Biochemist: Which surface does this 92-residue minibinder cover on its target, the UPF0102 protein HRM2_30940 from Desulfobacteraceae?

The target is: MENQKQRLGRLAEDAAQAFLENQGFTIVERNYRTRVAEIDIVAKEAETLVFVEVKARGAFSRGGPREAVSLAKQQKIILGARFFLMERGLVDVRVRFDVVAVYEENNAFRIELIRNAFQTD

The starting binder is: MSDEEFEFVLQEAAATAMELIAKGVSVPETARRTLRAIRRRLGDPAKVEEFLRRLRELPDAELASAMDFQRRYHSPEAVRKLEEVMALLRAE

Computed backbone of the complex, before any changes:
């Protein structure tokens, strides 16, 4: 049985995907996992491969989805992206790390895209 | 150092080494650069020593299992070079 937190997360990811597609992104993969990292959405915007973290908050959550992704989480996402590139044999591709912030408001989602939310060194 | 942190640093080191191998960097230089990356990641010399000790003590079977991703998606030659790099790091 899916609990409320799991349901919010799944619905938020679905909403994020629909939002990105409406913005012209092509979805490449959902929920990419390695032994040590997970990436919510892998997408393309034009020639750029975009690794997307979906952050969802209820109306009363402290910090909100726009709060910076922790350094630990950034490191995991960056490592996951490196594994994705290796698995697909992708070299010299332009990459970007975005956050999709999902706010639950009045039985609906308000969605914000934060491009270049963090970078590699 | 937690088991989770150890696994993350090990997988990150393997990824770094494989990227350098793919660029044609020699095994000895790959080992040196990978060690520098480990030191940068961990910062604290005591943590670096703990990581290297755990790597030395890691059973061969567990190290091989940790490299399964690389073995699946890279040529046998590249994987052999990665194994040589790991052996050099274990000799630290």
């Amino acid at each position: 049985m899916e609990n409320q937190k799991q349901r919010l997360g799944r619905l938020a990811e679905d909403a994020a995907q629909a939002f990105l597609e409406n913005q012209g992104f092509t979805i490449v993969e959902r929920n990419y996992r390695t032994r040590v990292a997970e990436i919510d959405i892998v997408a393309k915007e034009a020639e750029t491969l975009v690794f997307v973290e979906v952050k969802a908050r209820g109306a009363f959550s402290r910090g909100g989805p726009r709060e910076a992704v922790s350094l630990a989480k950034q490191q995991k996402i960056i490592l996951g992206a490196r594994f994705f590139l290796m698995e697909r044999g992708l070299v010299d591709v332009r990459v970007r790390f975005d956050v999709v912030a999902v706010y639950e408001e009045n039985n609906a989602f308000r969605i914000e895209l934060i491009r270049n939310a963090f970078q590699t060194d | 150092m937690s088991d989770e942190e150890f696994e993350f640093v090990l997988q990150e080191a393997a990824a770094t080494a494989m990227e350098l191998i793919a660029k044609g960097v020699s095994v000895p230089e790959t080992a040196r650069r990978t060690l520098r990356a480990i030191r940068r990641r961990l910062g604290d010399p005591a943590k670096v020593e703990e990581f290297l000790r755990r790597l030395r003590e890691l059973p061969d079977a567990e190290l091989a299992s940790a490299m399964d991703f690389q073995r699946r998606y890279h040529s046998p030659e590249a994987v052999r070079k990665l194994e040589e790099v790991m052996a050099l790091l274990r000799a630290e």

Structural biologist: It covers a helical face running from Gln75 to Glu87, plus a loop carrying Arg35 and Val36. The target's Leu79, Phe83 and Met86 form a greasy strip among charged side chains. The binder's first helix lies along it, helped by the second and fourth. All the structures and binding outcomes we discuss are computed predictions, not measurements.

Biochemist: The first round combines E4D and E19P in the binder's first helix. Glu4 forms a salt bridge with target Lys76, while Glu19 pairs with Arg82 and touches Met86. Does the binder hold on any differently?

Structural biologist: Yes, it is predicted to lose much of its hold, and no reliable bound arrangement emerges. Proline may disrupt the helix, and the shorter aspartate may reach Lys76 poorly, but their effects can't be separated.

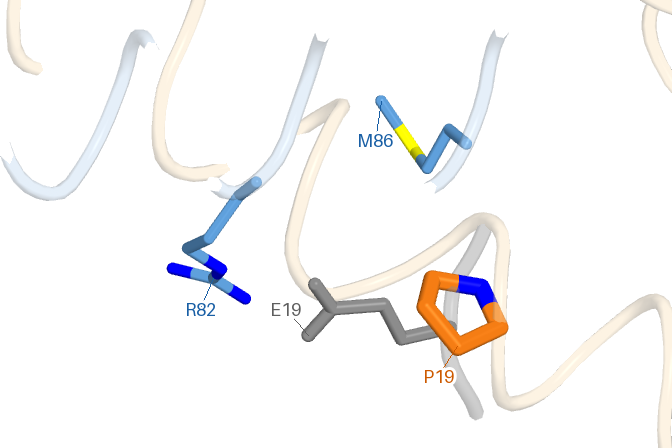
E19P beside target Arg82 and Met86, with the old side chain gray, the new one orange and target residues blue. Dashes in these pictures mark polar contacts in a single prediction; the text follows the consensus of the predictions, so the two can differ.

Biochemist: Back on the starting design, E12H replaces a first-helix glutamate resting against target Leu79. Is this a poorer binder?

Structural biologist: Yes, far poorer in the prediction, with its placement uncertain. A rigid, mostly neutral ring may suit this spot less than a flexible acid, given the target's positive Arg82 nearby.

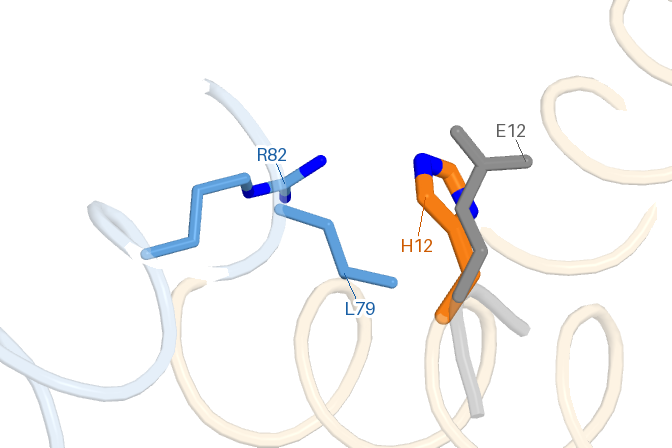
E12H with target Leu79 and Arg82.

Biochemist: On the same helix, Phe8 lies against target Val36, Gln75, Lys76 and Leu79. Is binding preserved with F8M?

Structural biologist: No, predicted binding is greatly reduced, leaving no trustworthy contacts to inspect. Methionine is hydrophobic too, so the ring's breadth and rigidity probably matter for filling the space between the target's loop and helix.

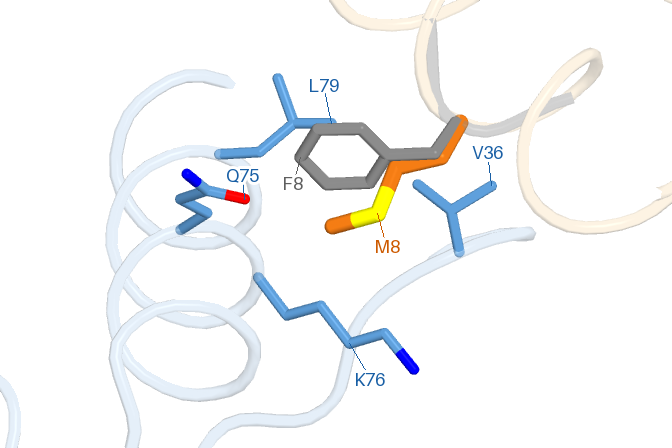
F8M laid onto the earlier design's pose, with target Val36, Gln75, Lys76 and Leu79.

Biochemist: Next come Q11T and A66L. Gln11, in the first helix, touches target Val36, and Ala66, in the fourth, only grazes Arg35. Do these swaps change the hold?

Structural biologist: Yes, the modelled hold is weaker. Thr11 touches target Val36, Leu79 and Phe83, and Leu66 still only skims Arg35. Elsewhere, binder Tyr73 loses its hydrogen bond to target Glu87. These mixed changes don't clearly explain the decline.

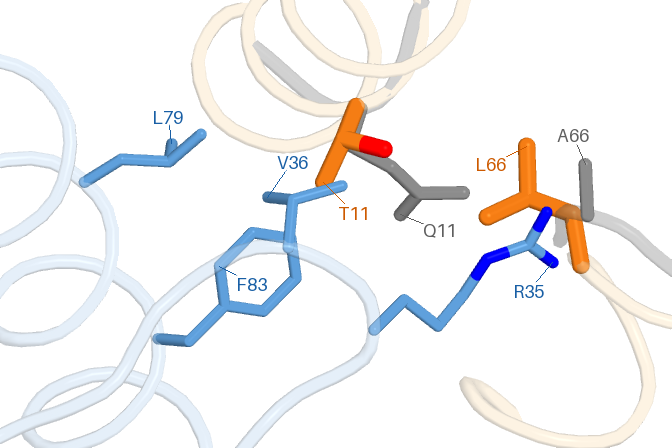
Q11T and A66L with target Arg35, Val36, Leu79 and Phe83.

Biochemist: In the starting design, that fourth-helix Tyr73 both leans on target Glu87 and hydrogen-bonds to it. Is Y73F a poorer binder?

Structural biologist: Yes, it is predicted to be much poorer, without a dependable position on the target. Keeping a bulky ring beside a charge while removing its polar tip may be unfavorable, though that doesn't show that the hydrogen bond itself is essential.

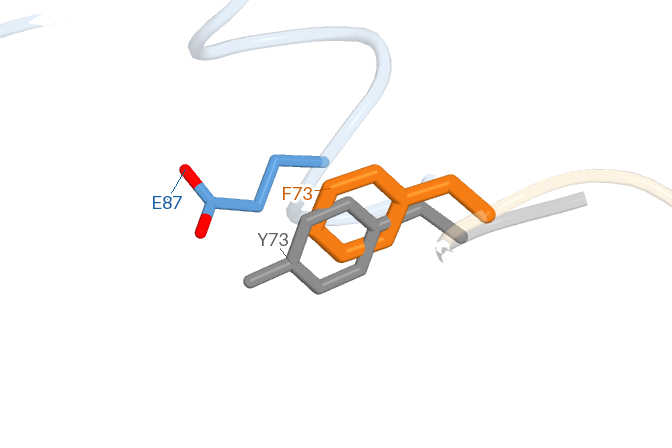
Y73F with target Glu87.

Biochemist: Arg41 reaches from the binder's second helix to lie against target Gln75 and hydrogen-bond with it. Does binding survive R41Q?

Structural biologist: No, computed binding falls sharply, and the docking becomes uncertain. Glutamine can also form hydrogen bonds, so I suspect arginine's reach or charge is what counts.

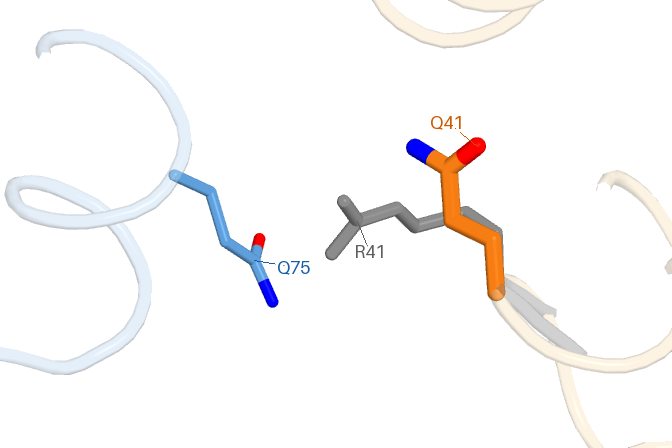
R41Q laid onto the earlier design's pose, with target Gln75.

Biochemist: This round pairs E19D with F69L. Binder Glu19 meets target Arg82 and Met86, and Phe69, in the fourth helix, sits against Phe83, Met86 and Glu87. Is the hold any different?

Structural biologist: Yes, it is predicted to be far weaker, with no convincing complex. Each swap keeps the general chemistry but shrinks the side chain, so either might fall short of its partners. The starting binder remains the best design so far.

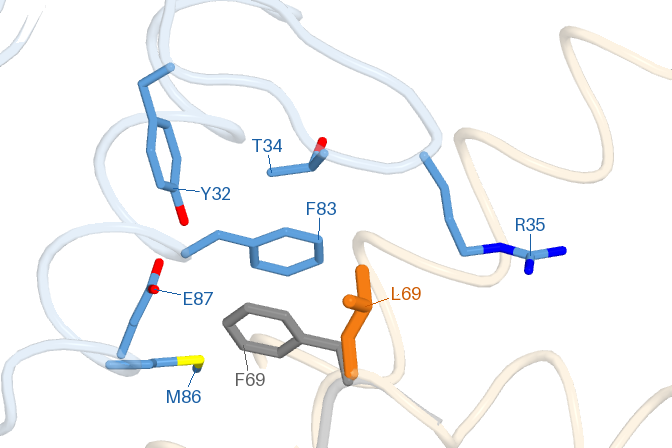
F69L laid onto the earlier design's pose, with target residues including Phe83, Met86 and Glu87.

Biochemist: Then there are A22L and H74N. Ala22, in the first helix, has no consistent target contact, and His74, in a binder loop, just brushes target Met86. Is this variant poorer?

Structural biologist: No, it is a better binder in the prediction, and both swaps carry forward. Asn74 settles against Met86, while Leu22 still lacks a regular partner. Binder Glu19 leaves Met86, and Tyr73 loses its hydrogen bond to target Glu87. A closer loop fit may help, or leucine may support the binder's fold, but neither swap is tested alone.

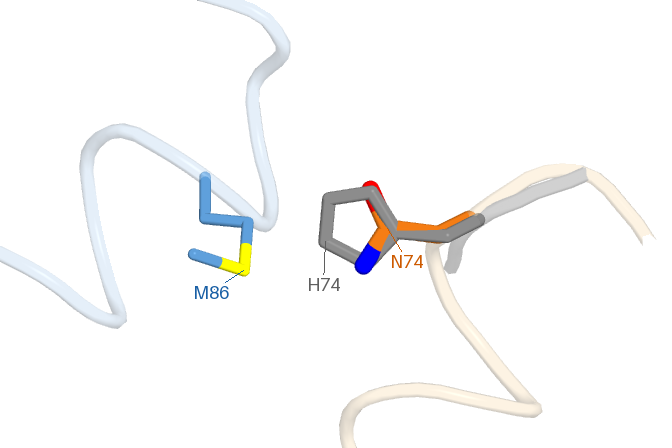
H74N with target Met86.

Biochemist: On that new background, E19P comes with F69M. Binder Glu19 pairs with target Arg82, and Phe69 still meets Phe83, Met86 and Glu87. Is binding preserved?

Structural biologist: No, it is expected to drop steeply, and the binder can't be placed with assurance. Proline removes the acid and a backbone hydrogen-bond donor, while methionine gives up a flat aromatic face. Either could be responsible.

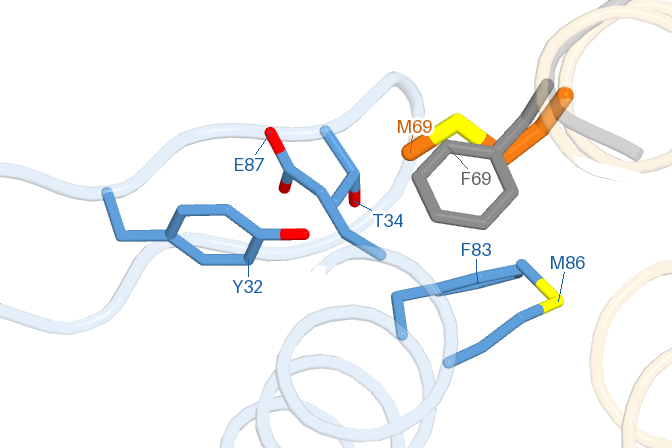
F69M with target Tyr32, Thr34, Phe83, Met86 and Glu87.

Biochemist: Glu7, in the first helix, forms a salt bridge with target Arg35 and touches Val36. If we swap in E7Q, does the binder hold on differently?

Structural biologist: Yes, its predicted grip is far weaker, and the new contacts are unclear. Glutamine is nearly the same size but neutral, which points to the negative charge facing Arg35 as the useful feature.

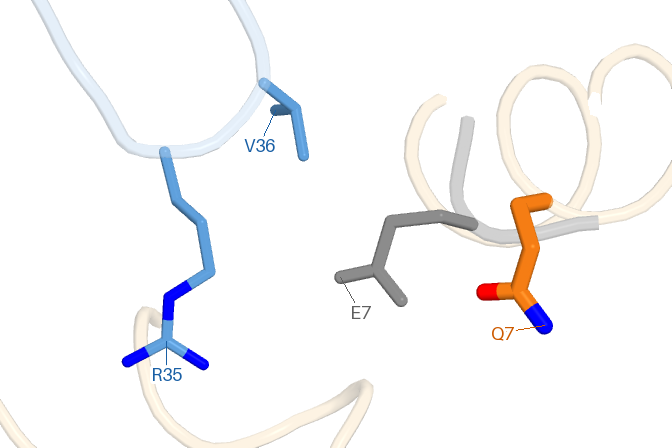
E7Q with target Arg35 and Val36.

Biochemist: Now take E12K with N74D. Binder Glu12 rests on target Leu79, and Asn74 on Met86. Is this poorer than the best design so far?

Structural biologist: Yes, far poorer as modelled, with no settled way of binding. Lysine could be repelled by target Arg82, and aspartate would put a charge against greasy Met86. Both explanations are tentative.

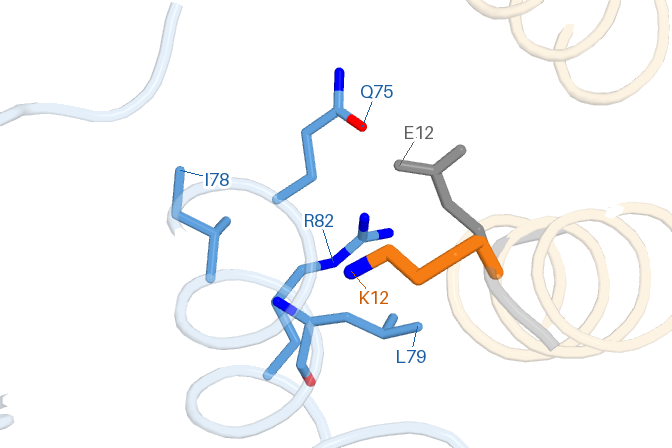
E12K laid onto the earlier design's pose, with target Gln75, Ile78, Leu79 and Arg82.

Biochemist: S65D and Y73V both sit in the fourth helix. Ser65 scarcely reaches target Arg35, and Tyr73 leans on Glu87. Is binding preserved here?

Structural biologist: Preserved and improved, by prediction, so both swaps stay. Asp65 makes a salt bridge with Arg35, and Val73 touches target Met86 as well as Glu87. Binder Glu12 also gains a salt bridge with target Arg82, while Phe69 slips off Met86. Added charge pairing and a compact hydrophobe both plausibly help, though I can't divide the credit. In this setting, position 73 manages without a ring or a hydroxyl.

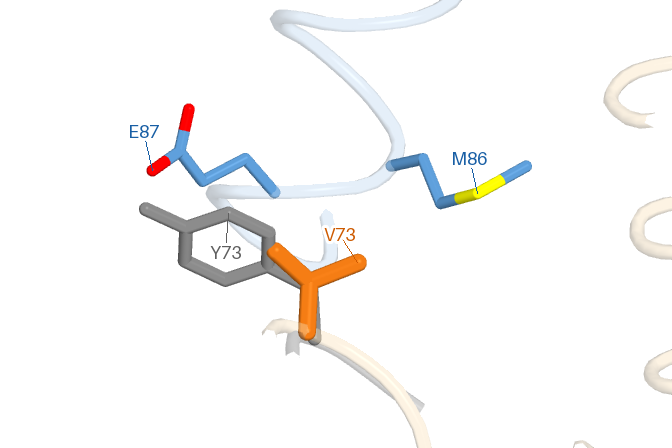
Y73V with target Met86 and Glu87.

Biochemist: From there, E7P replaces the binder glutamate that meets target Arg35 and Val36. Does the hold change?

Structural biologist: Yes, the computed hold weakens drastically, and no credible arrangement remains. Proline removes the charge, as glutamine does, and probably strains the first helix too.

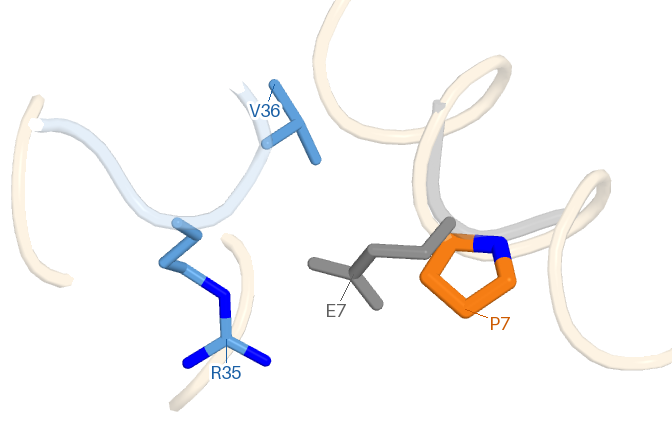
E7P laid onto the earlier design's pose, with target Arg35 and Val36.

Biochemist: Ala15, midway along that helix, now touches only target Phe83. Is A15I a poorer binder than the best design so far?

Structural biologist: No, it is predicted to bind better, and the swap is kept. Ile15 reaches target Arg82, Phe83 and Met86, and binder Phe69 regains its contact with Met86. This gain belongs to a single swap, likely because the larger hydrophobe fills space that alanine leaves open over the greasy strip.

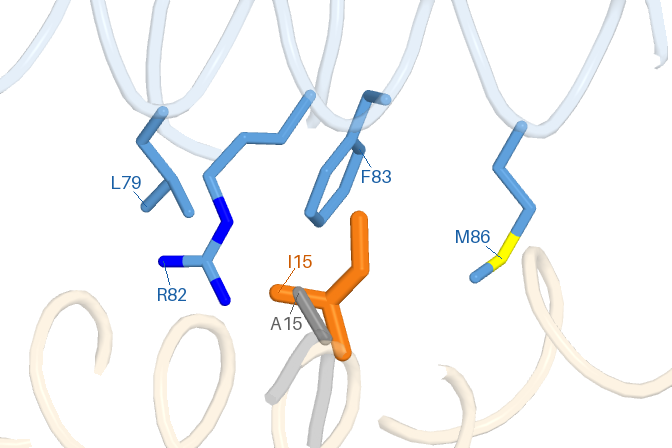
A15I with target Leu79, Arg82, Phe83 and Met86.

Biochemist: I15P replaces that isoleucine against target Arg82, Phe83 and Met86, and E19S replaces a binder acid paired with Arg82. Is binding preserved with both?

Structural biologist: No, modelled binding is severely reduced, and the geometry is unreliable. Lost hydrophobic bulk, a distorted helix and a missing salt bridge could each contribute.

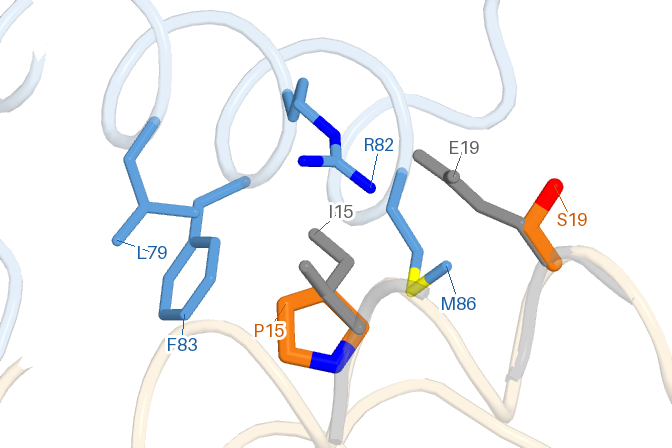
I15P and E19S laid onto the earlier design's pose, with target Leu79, Arg82, Phe83 and Met86.

Biochemist: Another round joins M18I and F69Q. Met18, in the first helix, touches target Met86, and Phe69 covers Phe83, Met86 and Glu87. Does the binder hold on any differently?

Structural biologist: Yes, it loses hold in the prediction. Ile18 still touches Met86, but Gln69 turns toward target Thr34 and Arg35, keeping Phe83 and hydrogen-bonding to the Arg35 backbone. Binder Gln11 and Asp65 gain contacts with Arg35, and Ile15 with Leu79. Meanwhile, binder Glu7 leaves Val36, Gln11 leaves Phe83, and Arg72 loses a salt bridge with target Glu87. The new contacts may not repay the loss of aromatic packing, although M18I could share the blame.

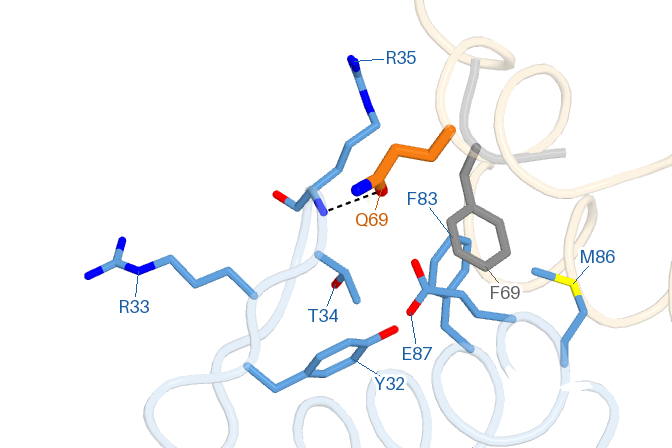
F69Q with target residues including Thr34, Arg35, Phe83, Met86 and Glu87.

Biochemist: Which design comes out best overall?

Structural biologist: The one carrying A15I, A22L, S65D, Y73V and H74N. It is predicted to bind far better than the start, with a confidently modelled interface.

Its sequence is: MSDEEFEFVLQEAAITAMELILKGVSVPETARRTLRAIRRRLGDPAKVEEFLRRLRELPDAELADAMDFQRRVNSPEAVRKLEEVMALLRAE

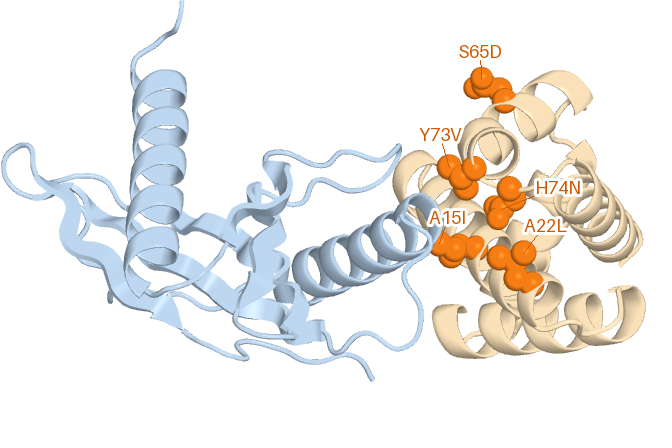
The whole final complex, with the target pale blue, the binder pale orange and side chains that differ from the start as orange spheres.

Biochemist: So what does this target want from a binder?

Structural biologist: The predictions favor a well-filled hydrophobic center. Binder Phe8 covers target Leu79 and its neighbors, while Ile15 and Phe69 cover Phe83 and Met86, with Met18 and Val73 alongside. Single swaps support an aromatic ring at position 8 and a hydrophobe larger than alanine at 15. The case for a ring at 69, or for Leu22, Asp65, Val73 and Asn74, rests on paired swaps.

Around that center, they favor complementary charges. Binder Glu4 faces target Lys76, Glu7 and Asp65 face Arg35, Glu12 and Glu19 face Arg82, and Arg72 faces Glu87. The binder's long Arg41 supplies a hydrogen bond to target Gln75, and Thr16 makes one with Arg82.

On the binder, they argue against neutralizing Glu7, putting histidine or probably lysine at 12, trading Arg41 for glutamine, or using phenylalanine at 73. Every variant with proline in the first helix also fares far worse, so the predictions favor keeping that helix unbroken.